The target is a metallophosphoesterase from Mesorhizobium. Its binding site spans several largely hydrophobic strands and the loops around them.

Target sequence: MFFKPPVPATEYDVDTDCYSWDWGGLHLVQTHRFAGDTGHGAVSSLPWLKQDLATYAADGRPVILFQHYGWDTFSVERWDPAKRTYDDDGAGAPHWWSEADRQAMLAALKGYNVIAIFHGHQHEVPLIYKSDGLDLFKPKAAYMGGFALVRVTGDGMDVVLGEAAGDRGGVKFTSAFSKSLSL

Starting minibinder, 65 residues: FEFDVEVYRRRDRDGRPYREYIVRVGDDVLTINVVHDADRVQAFLIDTDDPDDHVFVFVSFDDDN

Modelled complex:
Amino acid sequence: MFFKPPVPATEYDVDTDCYSWDWGGLHLVQTHRFAGDTGHGAVSSLPWLKQDLATYAADGRPVILFQHYGWDTFSVERWDPAKRTYDDDGAGAPHWWSEADRQAMLAALKGYNVIAIFHGHQHEVPLIYKSDGLDLFKPKAAYMGGFALVRVTGDGMDVVLGEAAGDRGGVKFTSAFSKSLSL
Amino acid sequence: FEFDVEVYRRRDRDGRPYREYIVRVGDDVLTINVVHDADRVQAFLIDTDDPDDHVFVFVSFDDDN
């Protein structure tokens, strides 16, 4: 399956392949694994993200981020009895996210109206959570039939997490979230 | 805000499995086909003809790690 940006990119960074676009009164940003990631030879996107938000979101418009890793805590809940410590799943965001990485991203977002971060990585457990004043959403992985349905209007944002129920078109909704927005 | 969502498990002409998402909002229909080995996150925007009404589907593609 091939994926394309849903609209022409407003800003594209050739060094990181991160991009953003405007859609009505929203600014939408794709940052791949996370903003500032240098793992596996990646170039940090933090300078680009700071410039992008300063250029397109300084007026207080709602911003939505899309990324692979999140702040989810499921990695820290995995106890390893042989090590007698909590262990990340080896691909979990907490091990790939240092506290310094998280703080650098929070600093880049400071002052902007970031209304949501949508992310993946952990396949099986859908999650809606709040961290550092941010609302975060992780559906079950798409190959397992997971999805998020999102509606943003001038009045607010609604999010529903759902997943396949069987193989023949059925779905079940696992979580719902709503909040008011001041636009 | 009314969504109608169906998610199927399908096979292509070569027998390879994929998920087919069919998302309906009013008269608008979005079809998404998802294979296991995709490695990106994606938002799929639905044009509702109201510029102040932003509807999208987010799916999370993962590598196996």
């Amino acid at each position: 399956m091939f994926f394309k940006p849903p609209v022409p990119a407003t800003e594209y960074d050739v060094d990181t392949d991160c991009y953003s676009w405007d859609w009505g009164g929203l600014h939408l940003v794709q940052t791949h694994r996370f903003a500032g990631d240098t793992g596996h030879g990646a170039v940090s996107s933090l300078p680009w993200l700071k410039q992008d938000l300063a250029t397109y979101a300084a007026d207080g418009r709602p911003v939505i981020l899309f990324q692979h890793y999140g702040w989810d805590t499921f990695s820290v809940e995995r106890w390893d009895p042989a090590k007698r410590t909590y262990d990340d799943d080896g691909a979990g965001a907490p091990h790939w996210w240092s506290e310094a990485d998280r703080q650098a991203m929070l600093a880049a977002l400071k002052g902007y109206n970031v209304i949501a971060i949508f992310h993946g990585h952990q396949h099986e457990v859908p999650l809606i959570y709040k961290s550092d004043g941010l609302d975060l959403f992780k559906p079950k992985a798409a190959y397992m039939g997971g999805f998020a349905l999102v509606r943003v209007t001038g009045d607010g944002m609604d999010v529903v997490l759902g997943e396949a129920a069987g193989d023949r078109g059925g779905v079940k909704f696992t979580s719902a979230f709503s909040k008011s927005l001041s636009l | 805000f009314e969504f109608d969502v169906e998610v199927y498990r399908r096979r292509d002409r070569d027998g390879r499995p994929y998920r087919e998402y069919i998302v309906r909002v009013g008269d608008d229909v979005l079809t998404i086909n998802v294979v296991h080995d995709a490695d990106r996150v994606q938002a799929f925007l639905i044009d509702t003809d109201d510029p102040d009404d932003h509807v999208f589907v987010f799916v999370s593609f993962d590598d196996d790690n």

All structures and binding effects described here are computed, not measured. Each round mutates the baseline, meaning the best binder so far.

Binder D53 forms a salt bridge with target R151, while V57 grazes target F147, A148 and L149. How do D53->L and V57->K affect recognition of the target?

Predicted recognition suffers badly, so the start remains the baseline. No reliable pose emerges to explain why. Losing the salt bridge and placing a charge beside hydrophobic residues are both plausible causes.

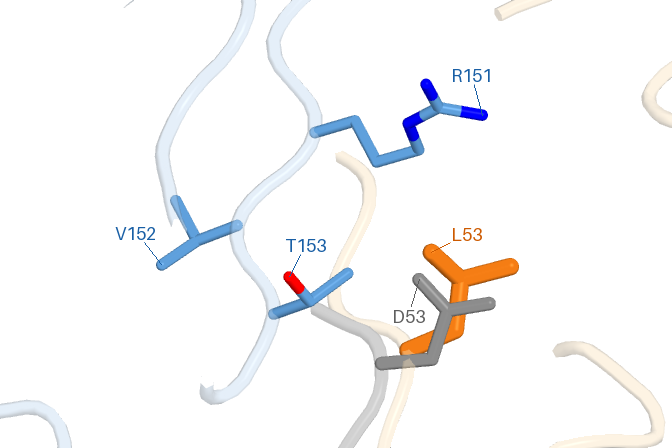
D53->L near target R151, V152 and T153, with the old side chain gray, the new one orange and target residues blue. Throughout, dashed lines are the polar contacts of just the one model drawn; the text goes by what most predictions agree on, which may be fewer bonds.

Binder Y21 lies against target A142 and G145 to F147, hydrogen bonding to the backbone, and D53 pairs with target R151. Are Y21->F and D53->E likely to hurt the interaction?

No, they are predicted to help, and both enter the baseline. F21 keeps the packing without the hydrogen bonds, suggesting the hydroxyl is dispensable. The longer E53 keeps the salt bridge and adds packing against target R151 and T153. Either mutation could supply the gain.

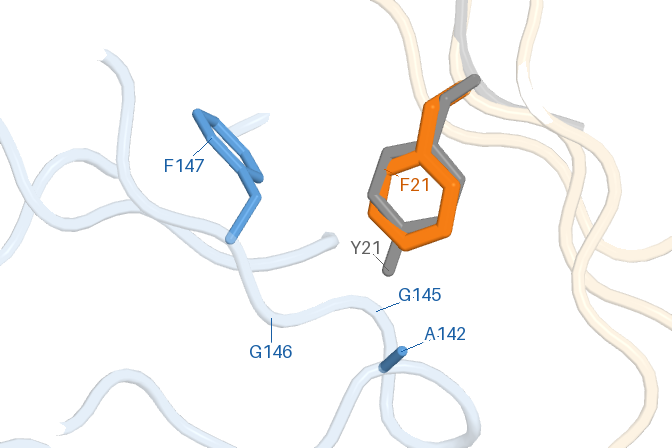
Y21->F beside target A142, G145, G146 and F147.

Binder Q42 rests on target F3, and F61 brushes target F3 and A142. Is binding lower or higher after Q42->V and F61->L?

Neither; predicted binding is essentially the same, and the baseline stands. V42 has no stable contact and L61 only skims target A142, so the lost contacts probably matter little.

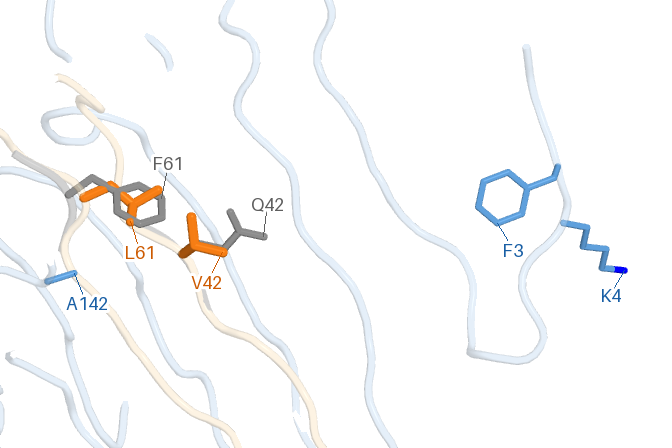
Q42->V and F61->L with target F3, K4 and A142.

Binder H36 leans on target Y143, while F61 makes only glancing contacts. Do H36->D and F61->N compromise recognition?

No, modelled recognition improves, and both are kept. D36 still meets target Y143, and N61 hydrogen bonds to the backbone of target A142 and Y143. A polar side chain may suit position 61 better, though its effect is not isolated.

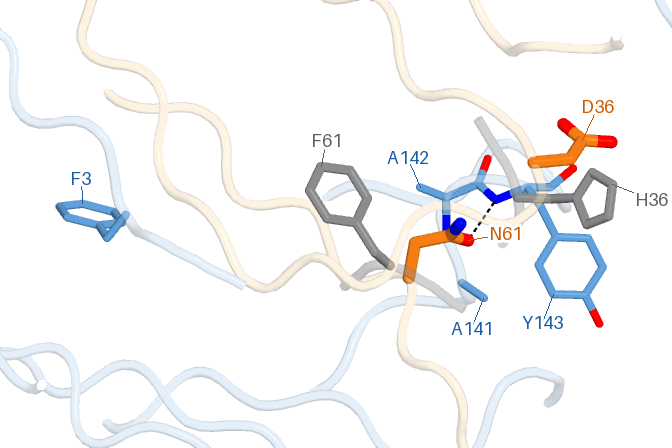
F61->N and H36->D with target F3, A141, A142 and Y143.

Binder E53 pairs with target R151, and F56 nestles among target W23, I64, F66, F118 and V150. Do E53->A and F56->A reduce affinity?

Yes, predicted affinity decreases, and neither is kept. A56 retains a backbone hydrogen bond to target V150 but vacates the hydrophobic pocket, while A53 cannot form the salt bridge. Both losses may contribute.

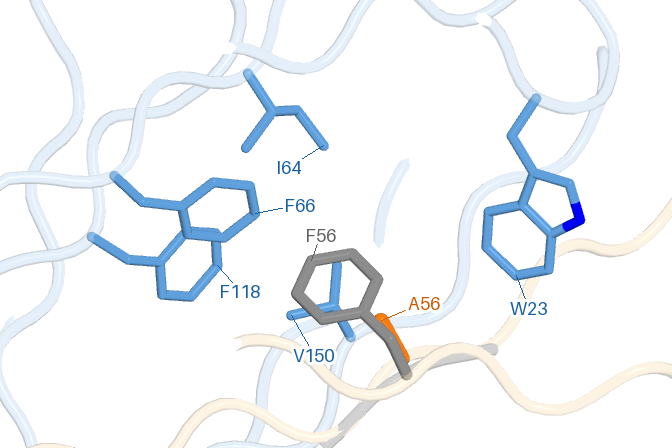
F56->A among target W23, I64, F66, F118 and V150.

In the binder's first strand, V5 contacts target F147, V171 and F173, whereas binder loop residue D63 has no steady partner. What do V5->L and D63->S do to recognition?

It suffers in the prediction, so the baseline holds. Of those three contacts, L5 keeps only target F147, and S63 remains unengaged. The longer leucine probably fits this patch less well than valine.

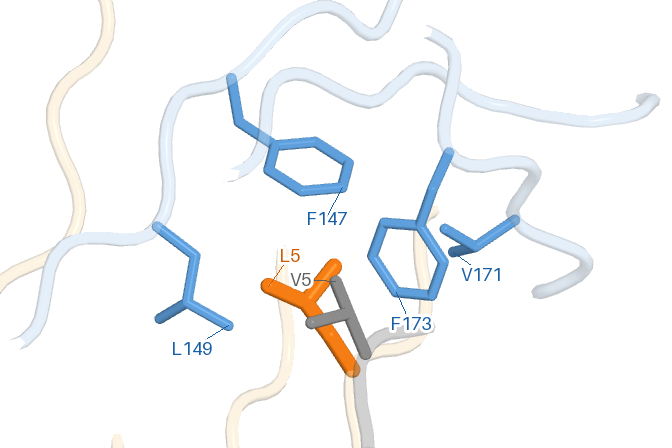
V5->L beside target F147, L149, V171 and F173.

Binder L45, in the fourth strand, touches target P6 and W23, and N61 bonds to the backbone of target A142 and Y143. Should L45->P and N61->D be expected to harm the interaction?

No, the computed interaction improves, and both join the baseline. P45 stays against target W23, while D61 switches to a hydrogen bond with target H68. Binder R40 gains a salt bridge to target D17, and binder N65 reaches target H95, so the benefit may come partly from loops settling differently.

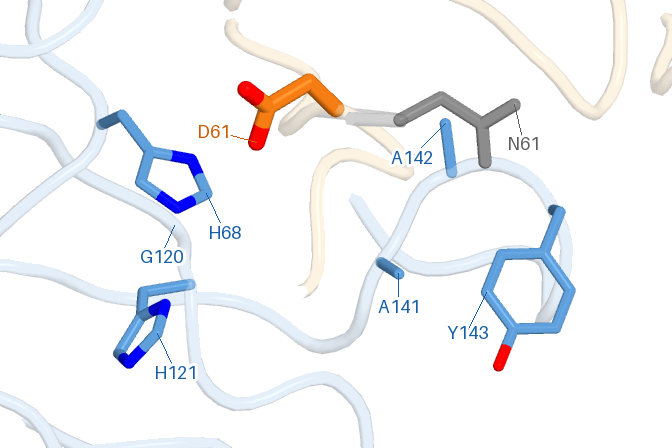
N61->D with target H68, H121, A142 and Y143.

In the binder's fifth strand, H54 touches target W23, G24 and L26, and F58 sits among target F66, F118, H119, P139 and A148. Does binding rise or fall with H54->F and F58->V?

Predicted binding falls, and both are dropped. F54 preserves its neighbours, but V58 packs against only target F66 and F118. Both backbone hydrogen bonds survive, making an underfilled pocket at position 58 the likelier cause.

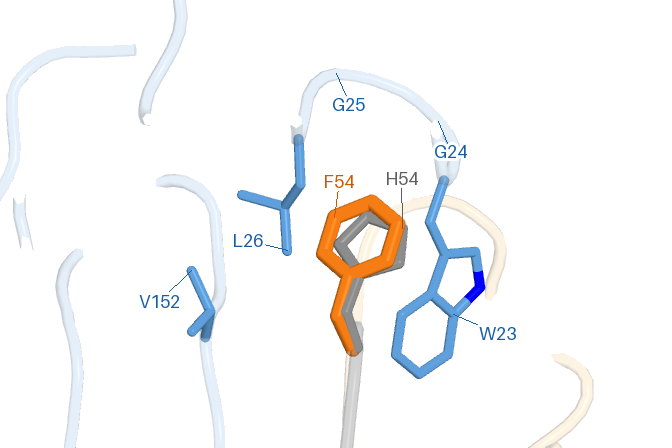
H54->F beside target W23, G24, L26 and V152.

Binder E6 touches target G169, while V7 fits against target F147, A164 and V171 and pairs with that glycine's backbone. Do E6->G and V7->L impair recognition?

Yes, predicted recognition is severely impaired, and the baseline stays. G6 loses steady contact, and L7 shifts to target M144 and G145 without the backbone bond. A flexible glycine and a bulkier neighbour may together dislodge the strand.

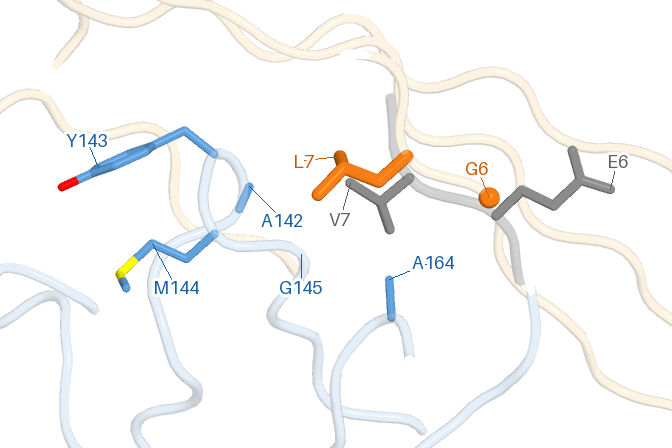
V7->L and E6->G near target M144, G145 and A164, with the old binder overlaid on the new pose.

Binder F58 fills its pocket, and S60 lightly touches target loops around G120 and P139. Do F58->N and S60->L lower affinity?

Yes, computed affinity drops sharply, and neither is retained. N58 keeps its backbone bond but loses packing with target H119, P139 and A148. L60 gains contacts with target H119, G120 and P139 and a backbone bond to target A142. A small polar residue probably serves the pocket poorly, though leucine could also crowd it.

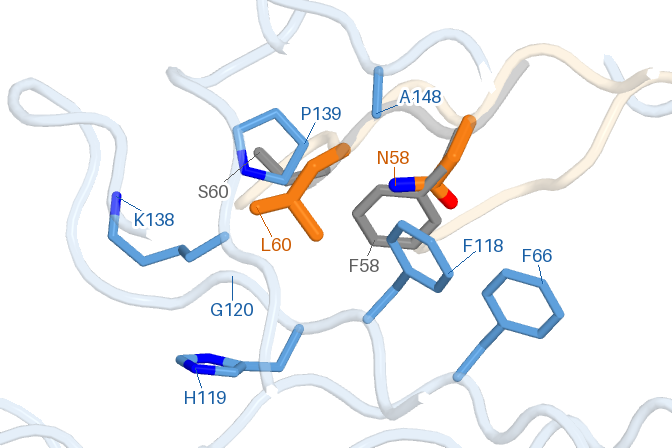
F58->N and S60->L among target F66, F118, H119, G120, P139 and A148.

Binder V7 occupies the hydrophobic patch by target F147, and the terminal N65 hydrogen bonds to target H95. How does recognition respond to V7->D and N65->E?

It is predicted to suffer greatly, leaving the baseline unchanged. D7 touches target A164 and bonds to target G166, but loses target F147, V171 and the G169 pairing. E65 gains a salt bridge to target R33 and a hydrogen bond to target Y69. Charge in the hydrophobic patch seems the likelier problem.

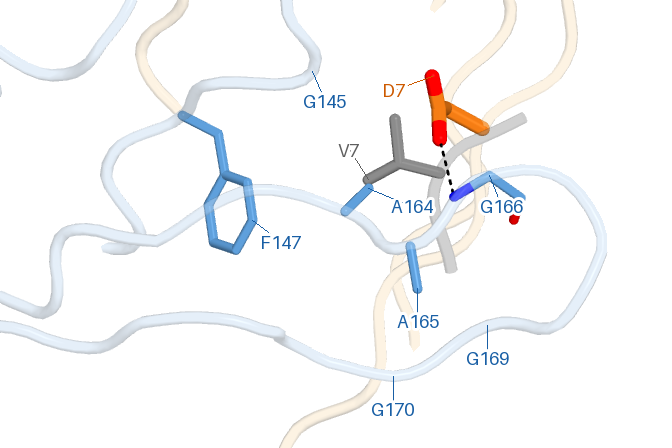
V7->D near target F147, A164, G166 and G169.

Binder R40 forms a salt bridge with target D17 and touches target H32, while A43 meets target F66. Are R40->Q and A43->L likely to weaken the interaction?

No, it is predicted to stay about the same, and neither is adopted. Q40 hydrogen bonds to target H32 and touches target F2. L43 adds target W21 and L28, but binder F56 loses target F66. Gains and losses may cancel.

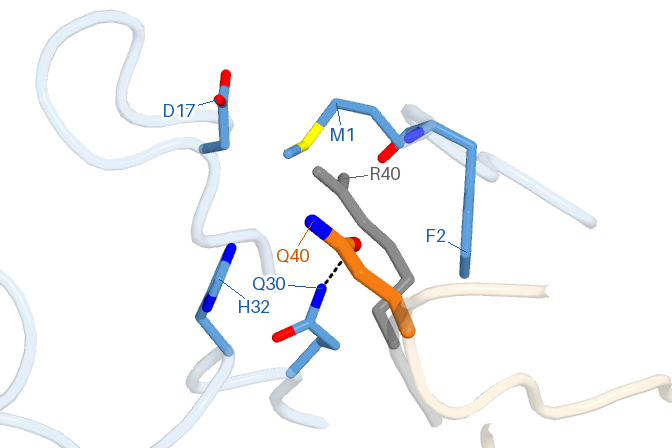
R40->Q with target F2, D17, Q30 and H32.

Binder E6 touches target G169, while R19 lies along target Y143 and G145 and forms a salt bridge with target D167. Is binding weaker or stronger after E6->T and R19->S?

Much weaker in the prediction, so both are discarded. T6 keeps its contact. S19 bonds to the backbone of target A142, Y143 and G145, but the salt bridge disappears, as does binder R9's hold on target D167. Releasing that loop probably explains much of the drop.

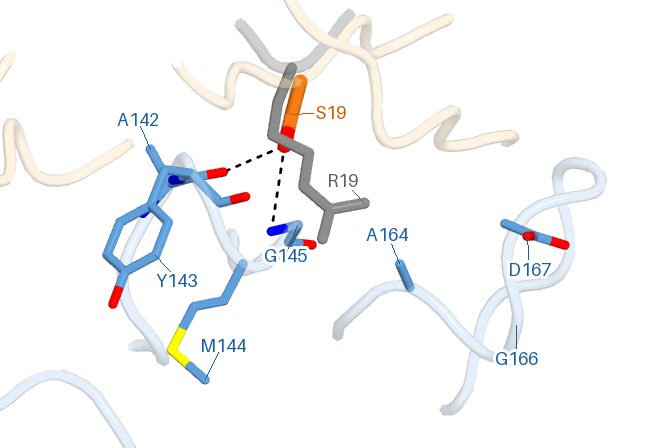
R19->S near target A142, Y143, G145 and D167.

Binder V35 has no lasting target contact, and H54 lies against target W23, G24 and L26. Do V35->D and H54->R compromise recognition?

No, modelled recognition is essentially unaffected, and the baseline stands. D35 stays unengaged, while R54 keeps the packing and bonds to the backbone of target W23. Position 54 appears to accommodate different large side chains.

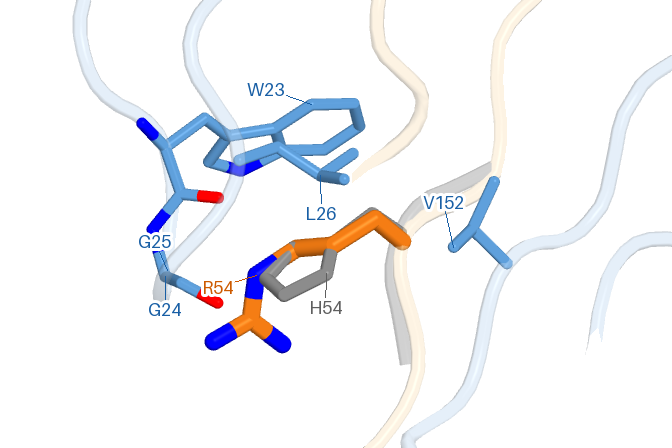
H54->R beside target W23, G24, L26 and V152.

Binder Y8 rests on target R168 and G169, and D62 on target Y143. Do Y8->P and D62->N reduce affinity?

No, predicted affinity seems steady, and neither is carried forward. P8 loses target R168, while N62 adds hydrogen bonds with target H123, A142 and Y143. These changes may be minor or may offset each other.

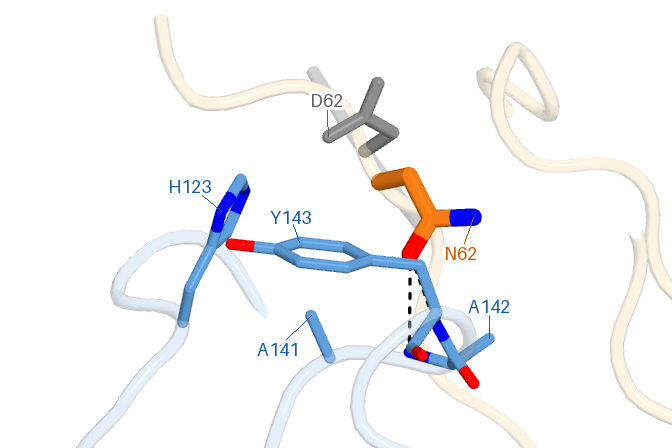
D62->N with target H123, A141, A142 and Y143.

The best design overall comes from the seventh round and is predicted to bind far better than the start. Its net mutations are Y21->F, H36->D, L45->P, D53->E and F61->D.

Final sequence: FEFDVEVYRRRDRDGRPYREFIVRVGDDVLTINVVDDADRVQAFPIDTDDPDEHVFVFVSDDDDN

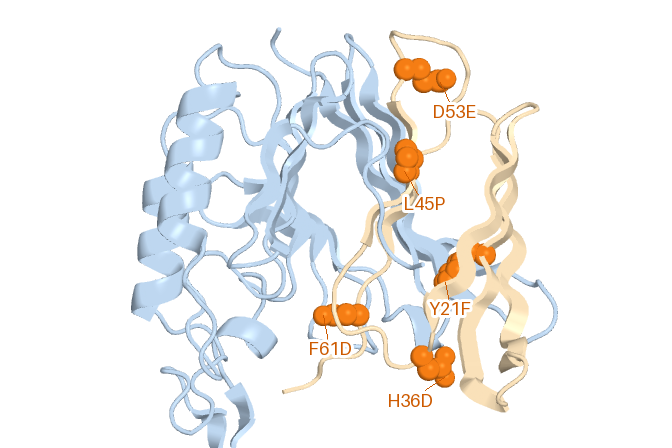
The final complex, with the target pale blue, the binder pale orange and side chains that differ from the start as orange spheres.

The predictions favor a binder that pairs its first and fifth strands with the target's backbone and matches side-chain size to each hydrophobic patch. That means compact valines at binder positions 5 and 7, against target F147 and V171, and phenylalanines at 56 and 58, beside target F66 and F118. Around this core, they favor binder R19 facing target D167, binder E53 facing target R151, an aromatic ring at 21 and a small polar residue at 61. Binder positions 8, 35, 40, 42, 43, 54 and 62 appear more forgiving.

Because the mutations come in pairs, each preference is an inference. The predictions argue against lengthening the two valines, putting charge at 7 or 57, shrinking the phenylalanines at 56 and 58, or giving up the salt bridges at 19 and 53.